Antibody Fv design against a Bacillota HMA domain-containing protein

The target is an HMA domain-containing protein from Bacillota: MADLVATSLKVYGMRDAAAAQRAYDALRQIDGVQQISMNVTLRRINVTHTPRRGITQELVAALRSLGFYAQQKG

The starting Fv, with VH and VL each numbered sequentially: VH: QVQLVQSGSELKKPGASVRISCKASGYTFTNYNMNWVRQAPGQGLEWMGWILLAFREPTYAQAFTGRFVFSLDTSVNTAYLQINSLEAGDTAVYYCARDGSRGYLAMDYWGQGTLVTVSS VL: QSALTQPPSASGSPGQSVTISCTGTSSDVGFLNLVSWYQQHPGSAPKLIIYEASKRPSGVPDRFSGSKSGNTASLTVSGLQAEDEADYYCSSYTSSGTYVFGGGTKLTVL

In silico complex, binder last:
């Protein structure tokens, strides 16, 4: 039974609903992602995912490829 | 096969406390978030907040930031709602409901509800 | 608080269609495609019937359909049957990382 782990991301540039939707859609397609929650006001995206090596780098890279400034937090 | 079984109804006096349990089965408890929803008699559904099980972090709706406490015991796959300093207006059915699978934010399975009655 | 506006009641005859609206703001219904609909029969817990504005969970008949345009979501129940008589609630994820519910609609099958 594999436990999921959590990654919190600080994300800048989600200025409207269309941008937030693009971010959501891109992250949910990454293999191993189970759950995404977003708080645009706090500039946070929380991702629950498998402990697959490199997945946090993939999450950040996906957001950066869309033009957001993203970094792992905590 | 997913089940959320809640503790039984409670009759309390104003000022007392109550703790409602929600025991999960049929899925990996720590992989899903748990919501709490209130429904006063004859009224609609009211989201109280959730606890992110992977983060063990509660979020409360603004109306529920004082007397309401969410907690977990992962050793028995159980979520708890504690209501302190009960008031007559707390009379309601309280539901636990988990988030949906695989990136969908929707409450896909619900407990049967726990009636809490607060009367003097 | 009921942040989302639904009509308090709706009705139709067996075999007809009924549409229930759910109006919010750009911070909730208009934020993401994360609108859900719940059916609640008297004395029972709510049941999820639509998620992501238009998708049905397994086991929900295709006569239940959902759509969203701007800040308004809609639930359509076609081919009405007596068992569809229930309360219906919309729900939306918000830009502040919370959920909100509509006030509910009592659907009567005439």

All structures here are predicted, and every binding outcome is computed from them rather than measured.

For VH Y104N/VL Y93F, predicted binding to the target is lower. VH Tyr104 only grazes target Tyr24 and Gln35, while VL Tyr93 rests against Ser37 and hydrogen bonds to the Met38 backbone. Phenylalanine lacks the hydroxyl for that bond, a plausible cost, but the variant has no reliable placement and either mutation could be responsible.

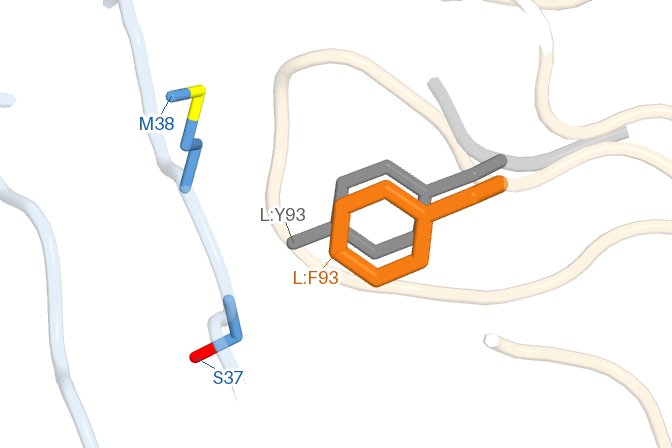
VL Y93F beside target Ser37 and Met38, with the old side chain gray, the new one orange and target residues blue. The close-ups each come from a single predicted structure, whose polar contacts are dashed; the text goes by what most predictions agree on, which may be fewer bonds.

Modelled binding of this Fv, given VH M34I/R102K, stays about level. Position 34 makes no consistent target contact as either residue, and Lys102 brushes target Arg28 and Gln34 as Arg102 does. These conservative, peripheral changes seem tolerated, but the starting design remains the parent sequence.

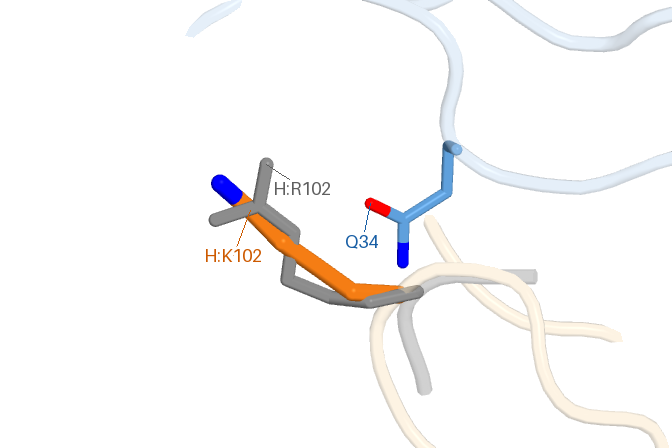
VH R102K near target Gln34.

Per the model, binding after VH L105V/VL F31P moves downward. In the parent sequence, VH Leu105 lies against target Gln35, and VL Phe31 covers Ala20 and Val40. Both replacements offer less nonpolar surface, and proline also constrains the loop, though the modelled complex is too uncertain to show what is lost.

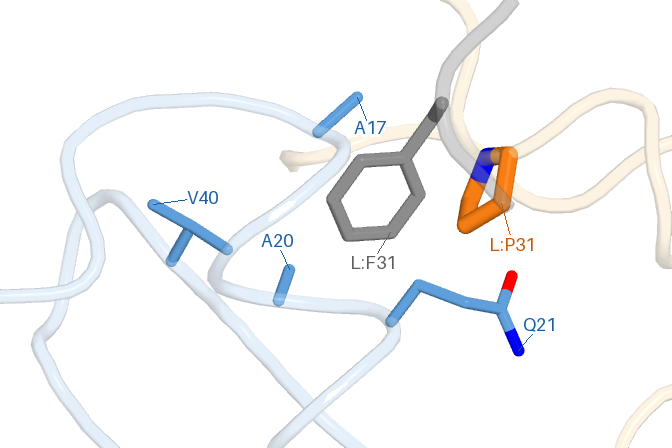
VL F31P, overlaid on the earlier pose, with target Ala17, Ala20, Gln21 and Val40.

In the VH N31S/VL Y93K variant, the predicted hold on the target is weaker. VH Asn31 originally touches target Leu4, and VL Tyr93 supplies a ring against Ser37 and a hydroxyl to the Met38 backbone. No dependable pose emerges. Both replacements of Tyr93 accompany a decline, which suggests that tyrosine matters, although neither is tested alone.

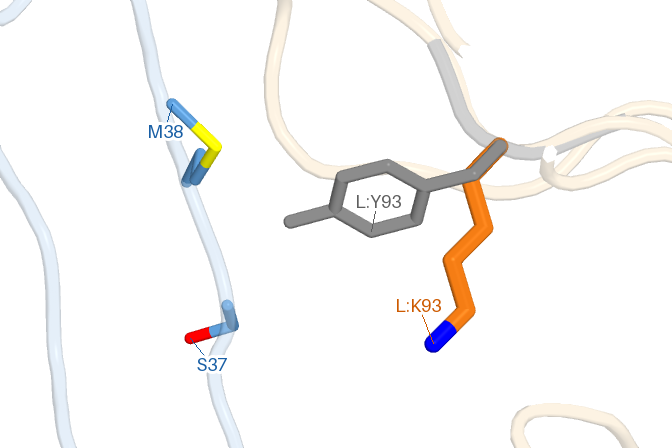
VL Y93K, overlaid on the earlier pose, with target Ser37 and Met38.

Predicted binding with VL L34W worsens. Leu34 sits against Tyr24 on the target helix, whereas the tryptophan variant cannot be placed with confidence. The likely reading is that a bulky, rigid indole does not fit the space that leucine occupies.

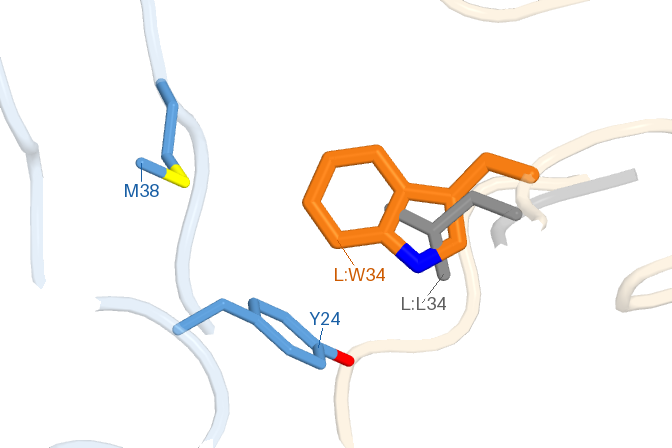
VL L34W with target Tyr24 and Met38.

Assuming the binder acquires VL S95T/G97N, the complex is expected to be more stable. Thr95 keeps serine's contact and backbone pairing with target Val40. Where Gly97 only skims Met38 and Asn39, Asn97 settles against Met38 and forms a backbone-to-backbone hydrogen bond with it. VL Phe31 also gains target Ala17, while VL Asn33 loses its backbone bond to Gln21. Closer pairing of CDR-L3 with the target strand may explain the gain, and both mutations enter the parent sequence.

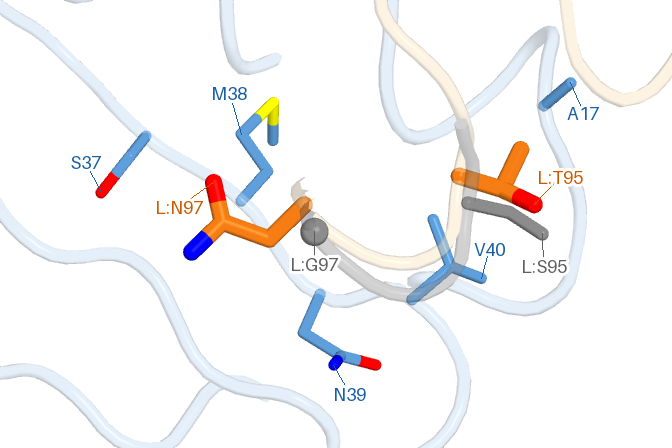
VL S95T/G97N with target Ala17, Ser37, Met38, Asn39 and Val40.

For VL L32G/E52D, computed binding is much lower. VL Leu32 lies against target Gln21 and Tyr24, and VL Glu52 forms a salt bridge with Arg28 on the same helix. Glycine removes the nonpolar side chain, and aspartate keeps the charge but shortens its reach. Either could loosen the grip on the helix, and the variant's position is unresolved.

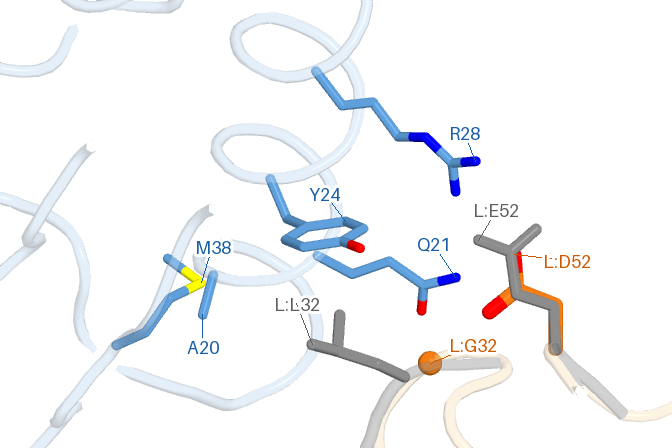
VL L32G/E52D, overlaid on the earlier pose, with target Ala20, Gln21, Tyr24, Arg28 and Met38.

Predicted binding, given VH T28A/Y32D, drops sharply. VH Thr28 has only a glancing contact with target Met1, VH Tyr32 has no persistent one, and the variant yields no trustworthy complex. The contacts do not explain so large a loss.

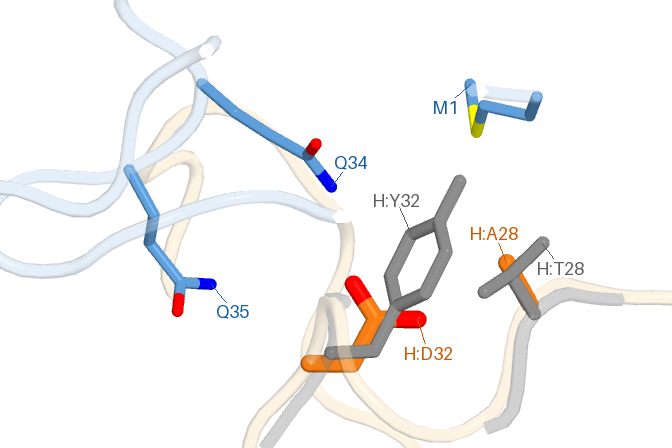
VH T28A/Y32D, overlaid on the earlier pose, with target Met1, Gln34 and Gln35.

Per the model, binding after VH Y32K moves downward, again with an uncertain pose. This mutation isolates Tyr32, which matters despite having no regular target contact. Since variants with either charge here fare poorly, the ring may support the neighbouring loops, or the site may disfavor charge.

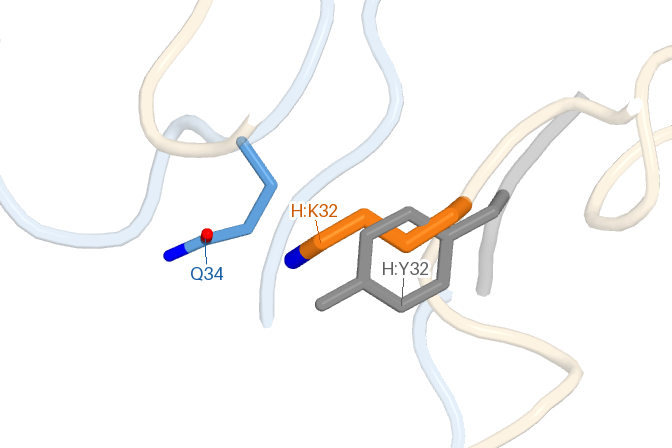
VH Y32K near target Gln34.

In the VH L52R/VL S96G variant, the modelled hold is far weaker. VH Leu52 lightly touches target Ser37 and Asn46, and the backbone of VL Ser96 hydrogen bonds to Asn39. Arginine may be too long or too charged for its site, and glycine may make CDR-L3 too flexible. Without a reliable structure, the two effects cannot be separated.

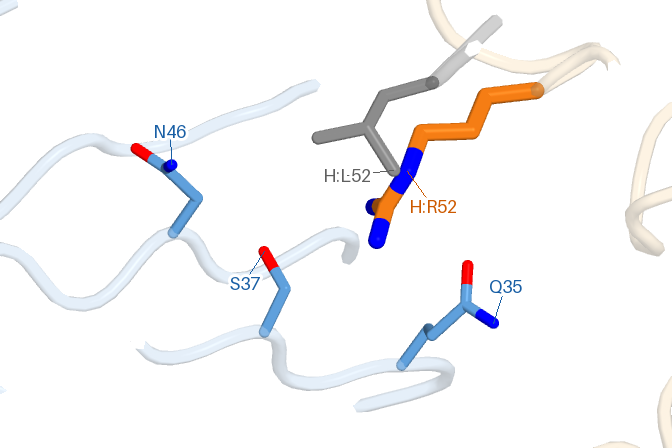
VH L52R with target Gln35, Ser37 and Asn46.

Computed binding with VH G100L/Y104L worsens. Leu100 meets target Gln35 no more firmly than glycine does, and position 104 trades faint contacts with Tyr24 and Gln35 for a faint one with Arg28. VH Arg102 even gains a backbone pairing with Gln34. These contacts leave the decline unexplained, though the leucines evidently find no substantial surface to cover.

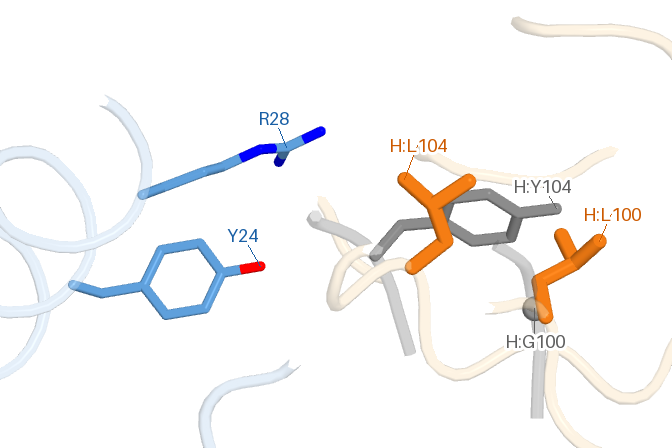
VH G100L/Y104L with target Tyr24 and Arg28.

With VH F55I, the complex is predicted to be less stable. Phe55 lies across Ala6 and Asn46 on the target's sheet, and the isoleucine variant has no well-defined placement. Hydrophobicity alone appears insufficient, probably because a flat ring covers this surface better than a branched side chain.

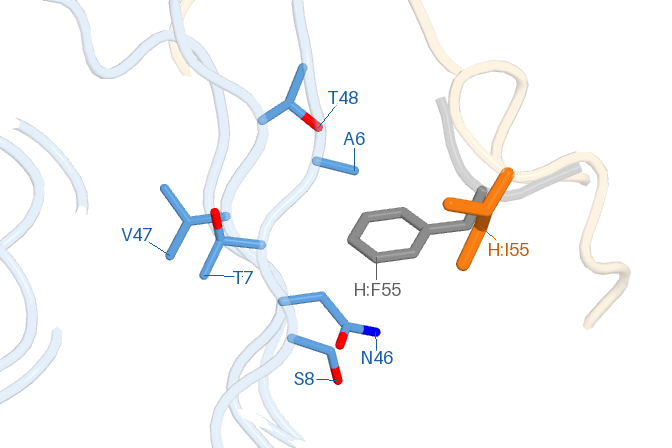
VH F55I, overlaid on the earlier pose, with target Ala6, Thr7, Ser8, Asn46, Val47 and Thr48.

For VH L52Q, predicted binding is much higher. Leucine's marginal contacts with target Ser37 and Asn46 give way to a hydrogen bond from Gln52 to Ser37. VH Phe55 also picks up target Thr48, and VL Phe31 picks up Met38. A neutral amide seems to match this polar patch better than leucine, or than the arginine tried earlier in a pair. The mutation joins the parent sequence.

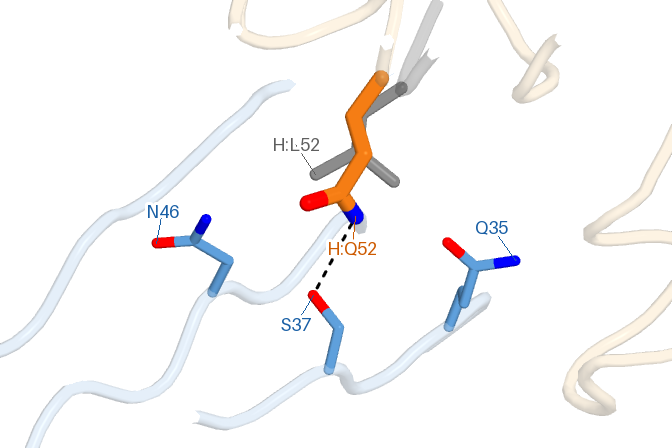
VH L52Q with target Gln35, Ser37 and Asn46.

Modelled binding, given VH P58I/VL S96N, rises. VH position 58 stays out of regular contact with the target. VL Asn96 retains the backbone bond to target Asn39 and adds a hydrogen bond to Thr41, and VL Lys55 no longer sits close to the like-charged Arg28. The longer polar side chain is the more direct explanation, but an indirect effect of Ile58 is possible. Both mutations are carried forward.

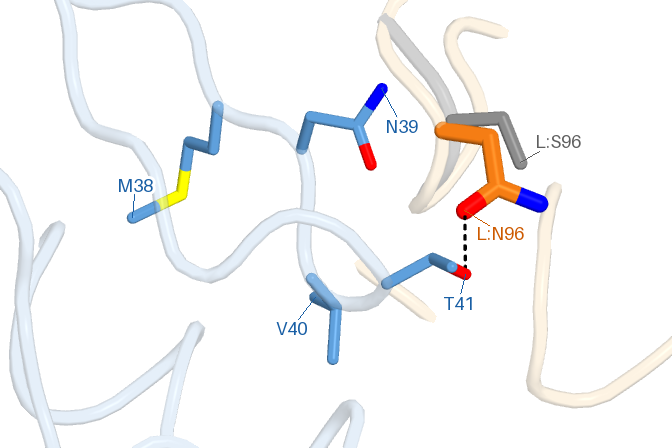
VL S96N with target Met38, Asn39, Val40 and Thr41.

Per the model, binding after VL S26D/N97R moves steeply downward. Position 26 grazes target Ala17 before and after. Arg97 keeps asparagine's contacts with Met38 and Asn39 and extends to Ser37, but VL Asn96 loses its backbone bond to Asn39. New contacts from VH Gln52 to Asn46, VL Leu32 to Gln21 and VL Leu34 to Tyr24 do not compensate. Arginine may distort CDR-L3, though the added charge of Asp26 could also contribute.

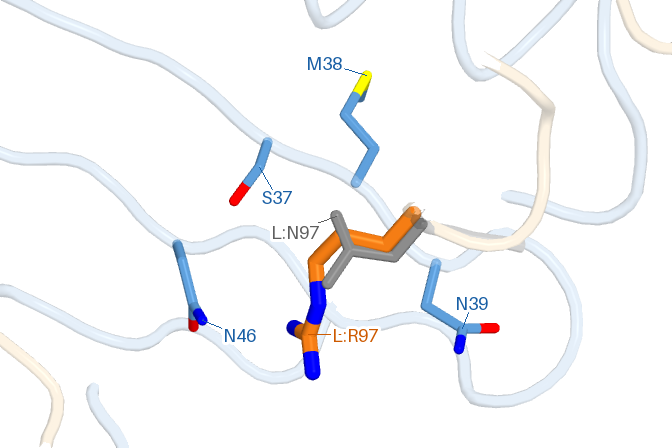
VL N97R with target Ser37, Met38, Asn39 and Asn46.

In the VH L105V/VL F31P variant, now built on the current parent sequence, the predicted hold is again weaker. VH Val105 preserves the contact with target Gln35. VL Pro31 keeps Ala17 and gains contact and a backbone bond with Gln21, but gives up Ala20 and Met38, while VL Asn96 loses its backbone bond to Asn39. Gains elsewhere, including a bond from VH Asp99 to Gln35, fall short. This suggests, without isolating it, that Phe31 is valuable for spanning the target's helix and strand.

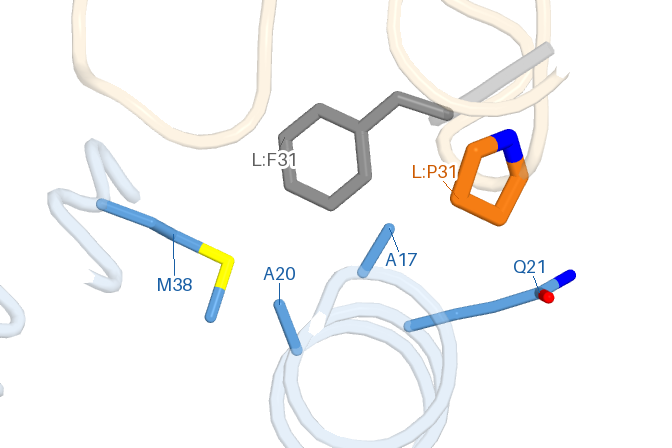
VL F31P with target Ala17, Ala20, Gln21 and Met38.

Computed binding with VH G103Q/VL N97I worsens greatly. VH Gln103 keeps glycine's backbone pairing with target Gln34, leans on that residue, and adds bonds to Tyr24 and the Val33 backbone. VL Ile97 still pairs with the Met38 backbone, but its packing shifts from Met38 and Asn39 to Ser37. Despite new bonds elsewhere to Asn46 and Gln21, the backbone bonds from VH Gly100 to Gln35 and VL Asn96 to Asn39 disappear. Disturbed pairing along the strand may outweigh the additions, with either mutation a possible cause.

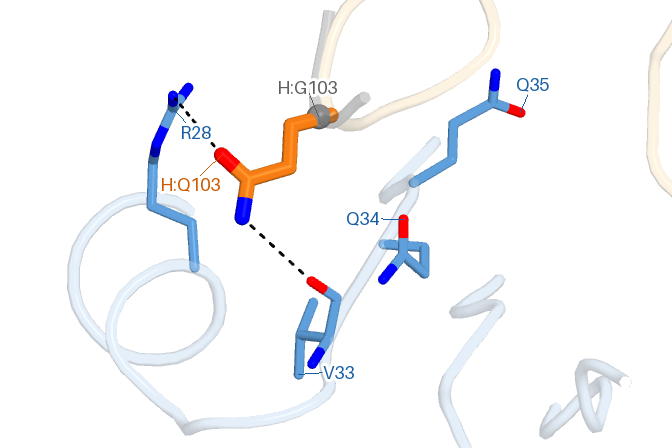
VH G103Q with target Arg28, Val33, Gln34 and Gln35.

Assuming the binder acquires VH F55Y/E57P, the complex is expected to be far less stable. Tyr55 keeps target Ala6 and Asn46 but loses Val47 and Thr48. Pro57 leaves the interface, removing glutamate's salt bridge with Arg44 and hydrogen bond to Asn46. VH Asn31 gains a bond to the Leu4 backbone, but VH Gly103 loses its pairing with Gln34. Losing the acid is a likely cost, although the hydroxyl on the ring may also be unwelcome.

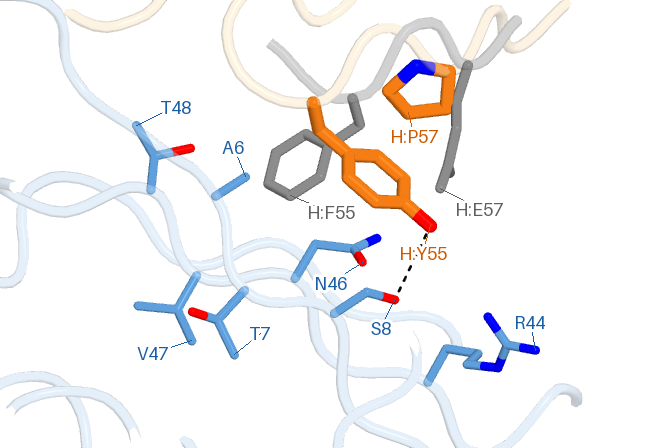
VH F55Y/E57P with target Ala6, Thr7, Ser8, Arg44, Asn46, Val47 and Thr48.

The best design overall carries VH L52Q/P58I and VL S95T/S96N/G97N. Its interface is confidently modelled, and it is predicted to bind far better than the start.

Its sequence is: VH: QVQLVQSGSELKKPGASVRISCKASGYTFTNYNMNWVRQAPGQGLEWMGWIQLAFREITYAQAFTGRFVFSLDTSVNTAYLQINSLEAGDTAVYYCARDGSRGYLAMDYWGQGTLVTVSS VL: QSALTQPPSASGSPGQSVTISCTGTSSDVGFLNLVSWYQQHPGSAPKLIIYEASKRPSGVPDRFSGSKSGNTASLTVSGLQAEDEADYYCSSYTTNNTYVFGGGTKLTVL

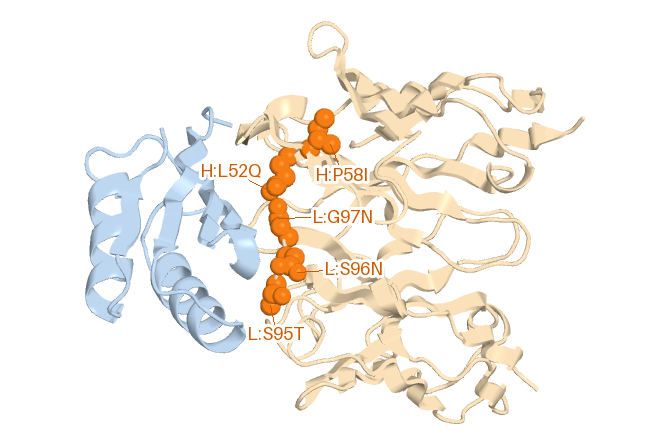
The whole final complex, with the target pale blue, the binder pale orange and side chains that differ from the start as orange spheres.

The predictions favor a binder that follows the target from Gln34 to Thr41 with backbone hydrogen bonds and neutral polar side chains. VH Gly103 and Gly100 meet Gln34 and Gln35, supported at Gln35 by VH Asn33 and Leu105. VL Tyr93, Thr95, Asn96 and Asn97 engage the stretch from Ser37 to Thr41. Glutamine at VH 52, bonding to Ser37, is the one gain traced to a single mutation.

On either side, the models favor well-fitted nonpolar residues and an acid facing each of two target arginines. VH Phe55 covers Ala6 and Asn46 through Thr48, VL Phe31 spans Ala17, Ala20 and Met38, and VL Leu32 lies against Gln21 and Tyr24. VH Glu57 pairs with Arg44, and VL Glu52 with Arg28.

Single mutations argue against tryptophan at VL 34, isoleucine at VH 55 and lysine at VH 32. Paired mutations argue more tentatively against arginine at VH 52, arginine or isoleucine at VL 97, replacing VL Tyr93, Phe31 or the CDR-H3 glycines, and shortening or removing the two glutamates. Extra contacts do not improve predicted binding in the variants that give up backbone bonds along the target strand.